# Substitutions in a nanobody against a response regulatory domain

The target was a response regulatory domain-containing protein from Xanthomonadaceae, possibly a single domain of it. The site was an acidic, mostly helical surface surrounding an exposed phenylalanine. All structures and binding outcomes here were computed, and none was measured in an assay.

Target sequence: MKPIRILLIEDNSTDAELIGFELEDAGIHCELVRVELRQELETALERHDWTLAICDSRLPGLGGEDAFALIRQTLPQLPVLFCTGGETDPESPLATTISQAHGHISKDCLSELVPAILKLRLF

Starting nanobody: QVQLVESGGGLVQAEGSLRLSCLVSGDVPDNFPAGWYRQAPGKQREFVARISRSGKPKYADSVRGRFTISKDNSKKTLYLQMGSLQPEDTAVYYCRLFSRPTYWGQGTQVTVSS

In silico complex, binder last:
Amino acid sequence: MKPIRILLIEDNSTDAELIGFELEDAGIHCELVRVELRQELETALERHDWTLAICDSRLPGLGGEDAFALIRQTLPQLPVLFCTGGETDPESPLATTISQAHGHISKDCLSELVPAILKLRLF
Amino acid sequence: QVQLVESGGGLVQAEGSLRLSCLVSGDVPDNFPAGWYRQAPGKQREFVARISRSGKPKYADSVRGRFTISKDNSKKTLYLQMGSLQPEDTAVYYCRLFSRPTYWGQGTQVTVSS
């Protein structure tokens, strides 16, 4: 079976840990690699063996729109799920970007993360 | 309101054992991920161990094989069994509930004498 490698674009260590717990409890055995900064994301995208990216809406110095654009430019076949806290202005560019992704999970409802991943049929 | 209260700290000789407890009270789910951290004087707080919602543990390299994390969901209590204690394990130990927002206990002192 192909190894599952998940790129996590998330600067909050607690949120990253909670996402990891959801994957572990669901029996998803994967490599979860966290990046927090634009340069780290750029370096990570040099790899071509990612199964999925999970993206926060905001990082220091890198908005979710910009992160999504960078992923799409570099690895256009990589599925992206947004996993965000708080409310997003429905008329903002970020809301449009999220609607273009492969899915969106609220950090307040992390029980929906694994179902959303499975729906993508990546493994 | 959520509160975490550690107990079980104290003075112990090297190679000794202690069991820490962390009682979680307030409006929390019955099944919670949680962990232990520690802070020695003059150092930053560091990770010790965590346990997932389903009971899967992870440990810092420095304590693997000597410490065991567990929880009793019915008592809303997190445990840390510390064995083969060394002076470098001397620290204030804090429990943590992995929630949004995250919650911390007040800490319990563990002192390991040579």

Residues are numbered sequentially along each chain, not by an antibody scheme. Each nanobody mutant was built on and compared with the reference, meaning the best design so far.

## 1. R50->K + T102->Y

In CDR2, R50 lay against target F21 and formed a salt bridge with target E24. In CDR3, T102 grazed target T14. Predicted affinity decreased sharply, and the mutant could not be placed reliably. Lysine kept the charge, so arginine's reach and flat guanidinium group may have mattered, although the added tyrosine could also have been responsible.

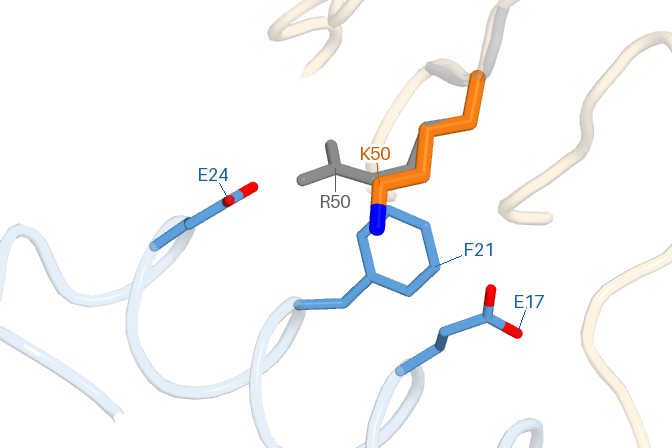
R50->K overlaid on the reference pose near target E17, F21 and E24, with the old side chain gray, the new one orange and target residues blue. Throughout, dashed lines are the polar contacts of just the one model drawn; some don't hold up in repeat predictions, and the text doesn't count them.

## 2. S52->G + F98->G

S52 in CDR2 touched target F21 and hydrogen-bonded to target D25, while F98 in CDR3 rested against target E17 and F21. This mutant was expected to be a much weaker binder. Its binding mode was uncertain, but removing both side chains probably left target F21 poorly covered.

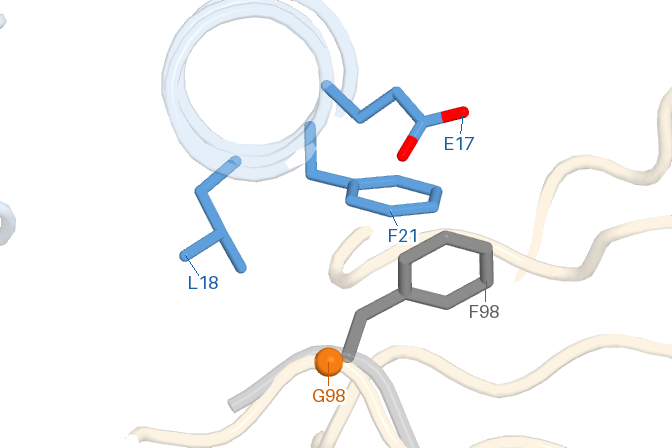
F98->G overlaid on the reference pose, with target E17, L18 and F21.

## 3. S52->V + R100->L

S52 hydrogen-bonded to target D25. R100 in CDR3 formed salt bridges with target D15 and D108 and leaned on target L18 and K107. The pair was predicted to weaken binding. No dependable pose emerged, plausibly because neither hydrocarbon side chain could replace those polar interactions.

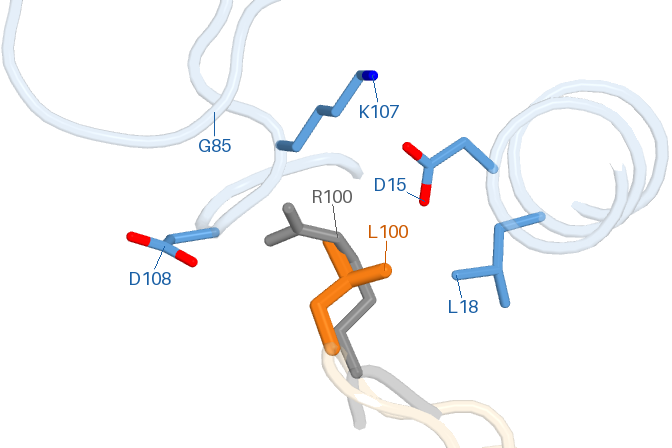
R100->L among target D15, L18, G85, K107 and D108.

## 4. S52->K + R96->Y

S52 sat against target F21 and D25. R96 in CDR3 made a hydrogen bond to target T14 and a salt bridge to target E17. Predicted affinity decreased, and the geometry was unresolved. Lysine may have fitted poorly despite the nearby acids, or tyrosine may have cost a useful charge pair.

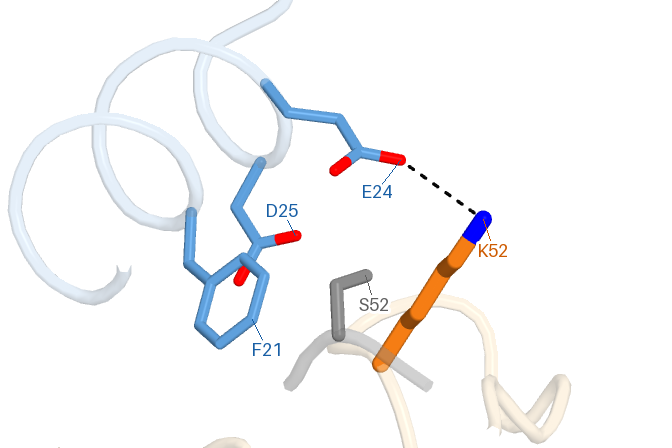
S52->K beside target F21, E24 and D25.

## 5. F98->A + R100->H

F98 covered target E17 and F21, and R100 bridged target D15 and D108. The modelled interface deteriorated severely, leaving no trustworthy pose. Alanine lacks the ring and histidine is shorter than arginine and mostly neutral, so CDR3 probably lost both packing and electrostatic attraction.

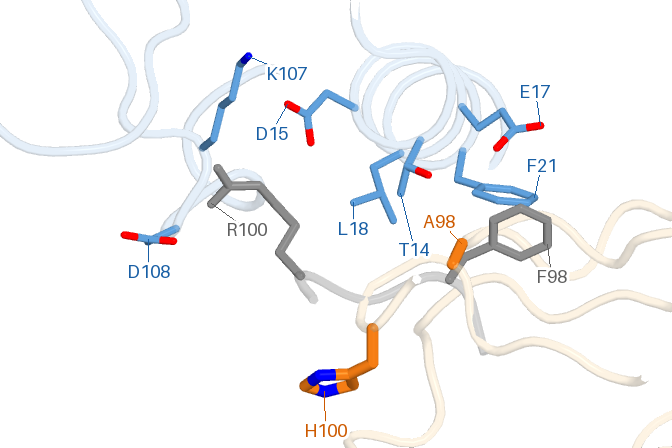
F98->A + R100->H overlaid on the reference pose, near target D15, E17, F21 and D108.

## 6. R100->A + T102->S

R100 paired with target D15 and D108, whereas T102 only brushed target T14. A weaker binder was predicted, with no clear placement. Truncating the well-connected arginine seemed the likelier cause, though this mutant did not separate the substitutions.

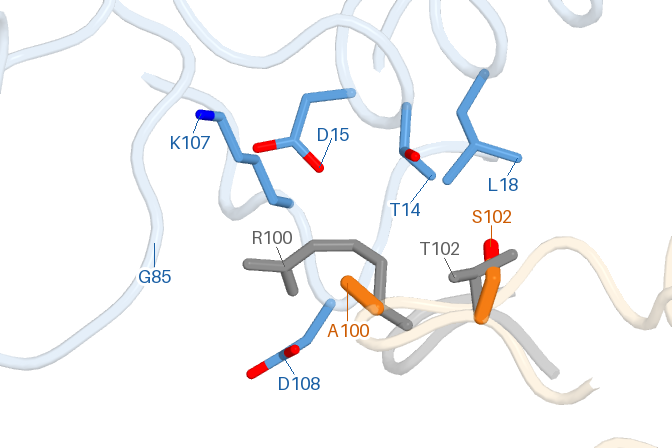
R100->A + T102->S with target T14, D15, L18, K107 and D108.

## 7. R50->W + I51->Y

R50 engaged target F21 and E24, while its CDR2 neighbour I51 scarcely reached target F21. These substitutions were predicted to weaken binding greatly. New contacts could not be assigned with confidence. Tryptophan cannot form the salt bridge, and two adjacent bulky rings may also have distorted CDR2.

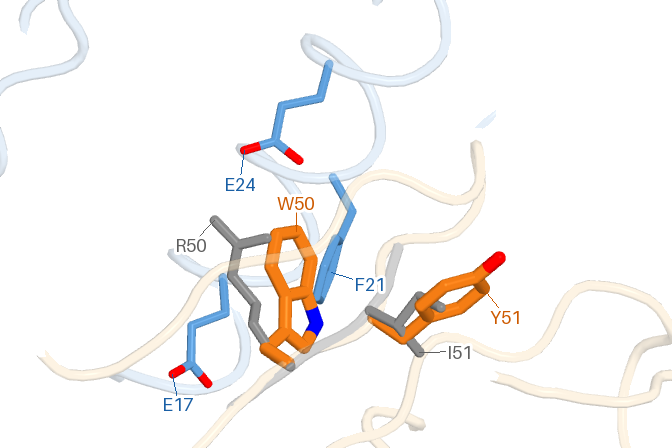
R50->W + I51->Y overlaid on the reference pose, with target E17, F21 and E24.

## 8. D30->S + F98->Y

D30 in CDR1 had no consistent partner, and F98 lay against target E17 and F21. Predicted affinity increased, and this mutant replaced the starting nanobody as the reference. Y98 kept the same partners and S30 gained none, so the contacts did not explain the improvement. Removing a negative charge from the binder of an acidic site may have helped, as may the more polar ring.

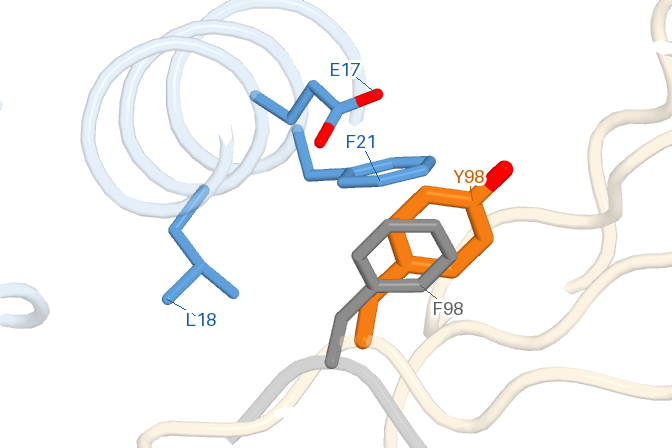
F98->Y beside target E17, L18 and F21.

## 9. R53->Y + R100->N

R53 in CDR2 made a salt bridge to target E22 and a backbone hydrogen bond to target D25. R100 linked target D15 and D108. Predicted affinity was essentially unchanged, and the reference was kept.

The nanobody shifted, with Y53 skimming target E22 and N100 hydrogen-bonding to target N12 and D15. Binder P33 moved from target F21 to L18. Binder R50 and K56 gained bonds to target D25, while binder S52 lost its contact with target F21 and binder S54 its backbone bond to target D25. The new interactions apparently offset the losses.

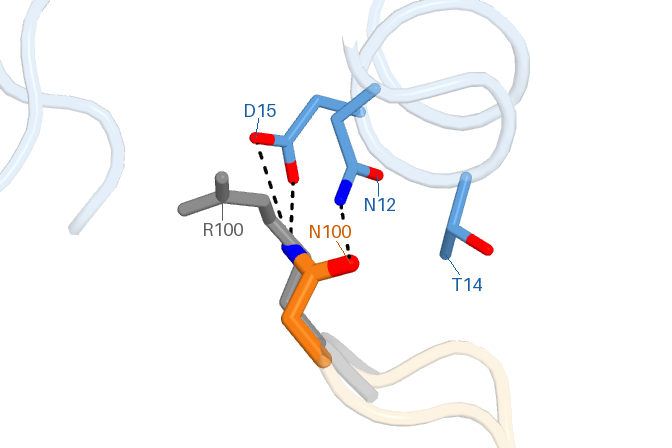
R100->N near target N12, T14 and D15, with the old binder overlaid on the new pose.

## 10. K56->I + S99->Q

K56 in CDR2 rested on target E24 and hydrogen-bonded to its backbone. S99 in CDR3 lightly touched target T14 and L18. The mutant was expected to be a stronger binder and became the reference. I56 stayed against target E24 without the hydrogen bond, and Q99 remained peripheral. No new contact accounted for the gain, though the less flexible isoleucine may have been cheaper to hold in place.

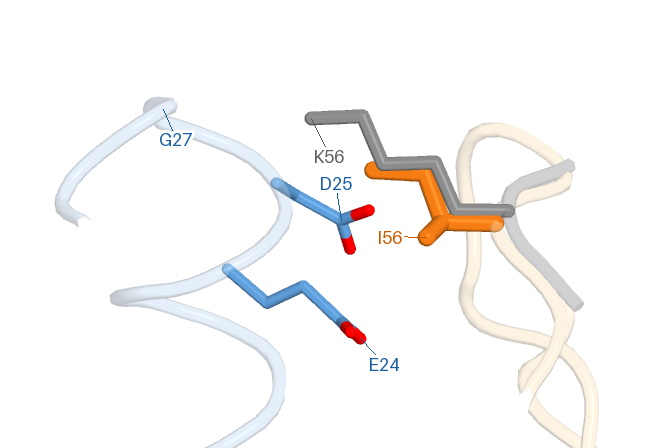
K56->I with target E24, D25 and G27.

## 11. R96->N + R100->G

R96 bonded to target T14 and E17, and R100 to target D15 and D108. Predicted affinity decreased steeply, and no convincing pose was found. Losing both arginines probably left CDR3 poorly matched to this acidic end of the site.

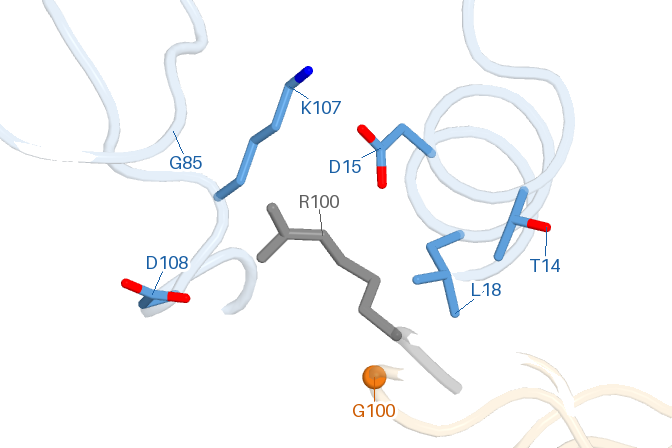
R100->G overlaid on the reference pose, near target D15, L18, K107 and D108.

## 12. S52->W + S54->H

Both CDR2 serines hydrogen-bonded to target D25, and S52 also met target F21. The modelled interface deteriorated markedly. W52 spread across target F21, E22 and D25, but H54 found no steady partner. Some packing appeared elsewhere, yet binder P33 and I56 lost their contacts and binder R53 lost its backbone bond to target D25. The larger residues likely disrupted the hydrogen bonding around that aspartate.

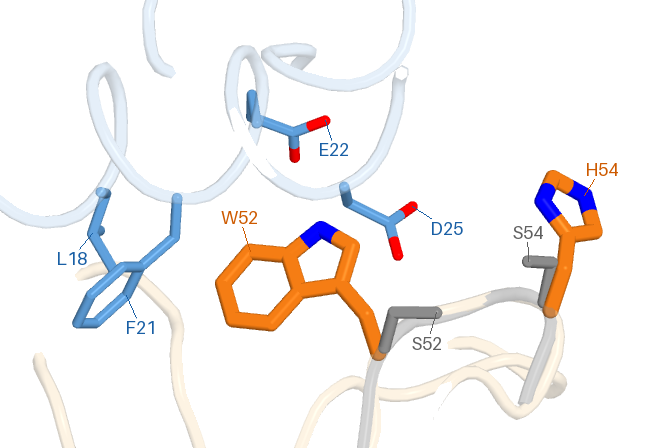
S52->W + S54->H near target L18, F21, E22 and D25, with the old binder overlaid on the new pose.

## 13. Y98->W + T102->S

Y98 lay against target E17 and F21, and T102 made marginal contact with target T14. The pair was predicted to strengthen binding, and both substitutions entered the reference. W98 retained the packing and added a hydrogen bond to target E17, while S102 stayed marginal. The indole, a broad ring with an NH donor, was the likelier contributor, although its effect was not isolated.

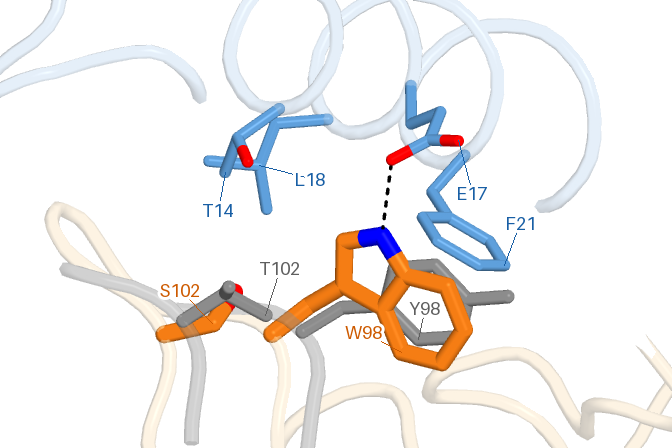
Y98->W + T102->S with target T14, E17, L18 and F21.

## 14. R53->I + S54->R

R53 paired with target E22, and both R53 and S54 hydrogen-bonded to target D25. A much weaker binder was predicted. I53 disengaged, while R54 formed salt bridges with target E22 and D25. Binder R50 also gained a bridge to target D25, but binder S52 came away from target F21 and binder R100 from target L18. The extra charge pairs seemingly could not replace the original hydrogen bonds and fit.

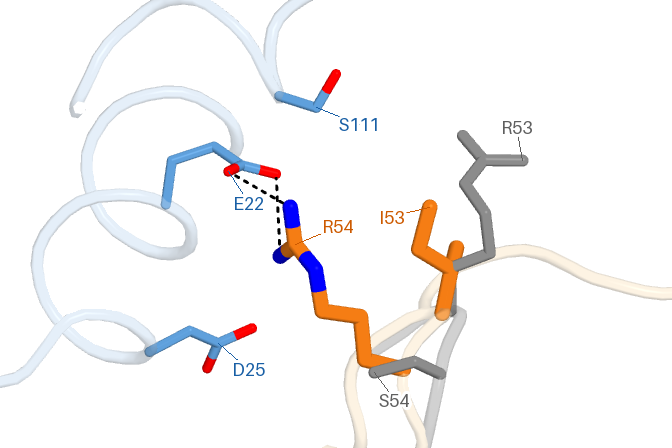
R53->I + S54->R near target E22, D25 and S111, with the old binder overlaid on the new pose.

## 15. S52->L + S54->T

S52 touched target F21, and both serines hydrogen-bonded to target D25. Predicted affinity stayed about level, so neither substitution was carried forward. L52 traded its hydrogen bond for broader packing against target F21, E24 and D25. T54 preserved the serine's bonds, and binder R53 switched from a backbone bond to a salt bridge with target D25. Keeping a hydroxyl at position 54 may have made the leucine tolerable.

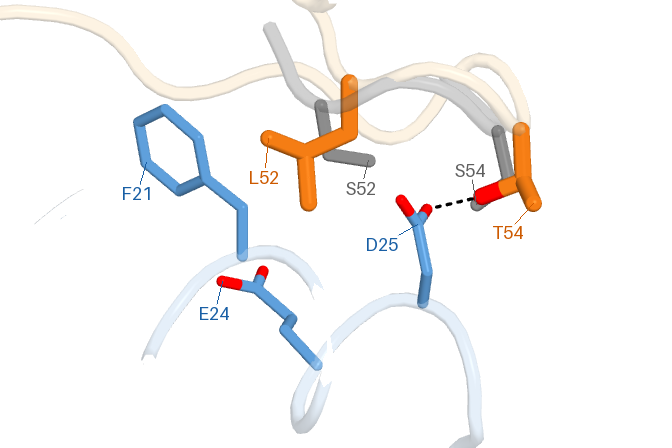
S52->L + S54->T beside target F21, E24 and D25.

## 16. P33->Q + I56->Y

P33 in CDR1 sat against target F21, and I56 against target E24. Predicted affinity decreased substantially. Q33 still met target F21, but Y56 left target E24 and only grazed target D25. Binder S54 lost its packing against target D25, while binder K58 gained a salt bridge to target E24. Loss of proline's rigidity or of isoleucine's compact fit could have been responsible.

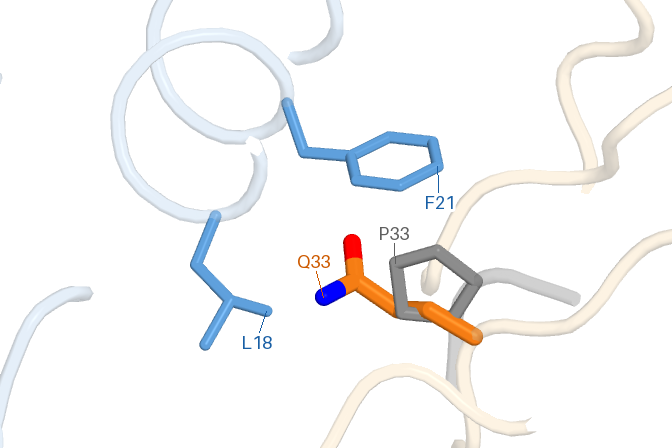
P33->Q with target L18 and F21.

## 17. P33->V + W98->F

P33 and W98 both contacted target F21, and W98 also lay against target E17 and hydrogen-bonded to it. The modelled interface deteriorated greatly, and the reference stood. Both new residues reached target F21, but F98 no longer engaged target E17, and binder S52 and I56 lost packing contacts. Since phenylalanine had reached target E17 in the starting design, replacing proline may have contributed by altering how the loops sat.

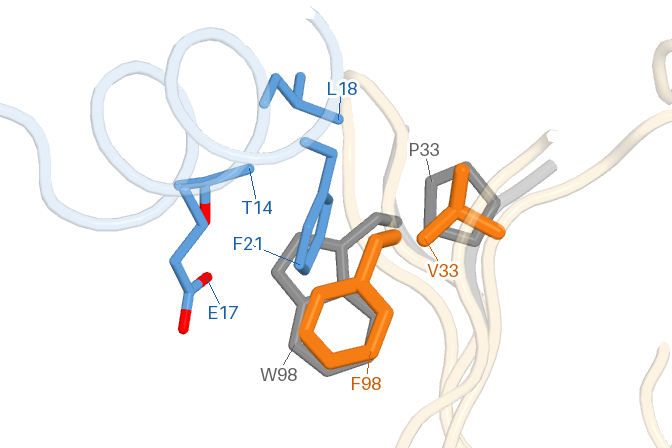
P33->V + W98->F with target T14, E17, L18 and F21.

## The final design and what the target favors

The best design was mutant 13, which carried D30->S + K56->I + F98->W + S99->Q + T102->S relative to the start. It was expected to be a far stronger binder than the starting nanobody, and its interface was modelled with confidence.

Final sequence: QVQLVESGGGLVQAEGSLRLSCLVSGDVPSNFPAGWYRQAPGKQREFVARISRSGIPKYADSVRGRFTISKDNSKKTLYLQMGSLQPEDTAVYYCRLWQRPSYWGQGTQVTVSS

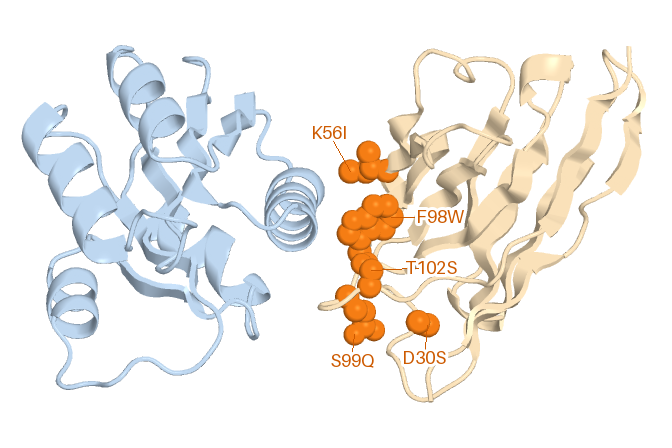
The final complex, with the target pale blue, the binder pale orange and side chains that differ from the start shown as orange spheres.

Because substitutions came in pairs, the preferences at single positions are inferences. The predictions favored enclosing target F21 with binder P33, R50, S52 and a large aromatic at 98, preferably tryptophan, which also hydrogen-bonded to target E17. Around this core, they favored binder arginines facing the acids: R50 to target E24, R53 to target E22, R96 to target E17, and R100 to target D15 and D108. A small hydroxyl residue at binder position 54 suited target D25, and isoleucine at 56 suited the flank of target E24.

The predictions disfavored mutants that stripped the ring from binder position 98, replaced P33 or R50, or put large residues at 54. Position 52 tolerated leucine alongside T54, but mutants carrying glycine, valine, lysine or tryptophan there fared worse. Removing interface arginines was best avoided, as it broke even only when a shifted pose supplied other polar bonds.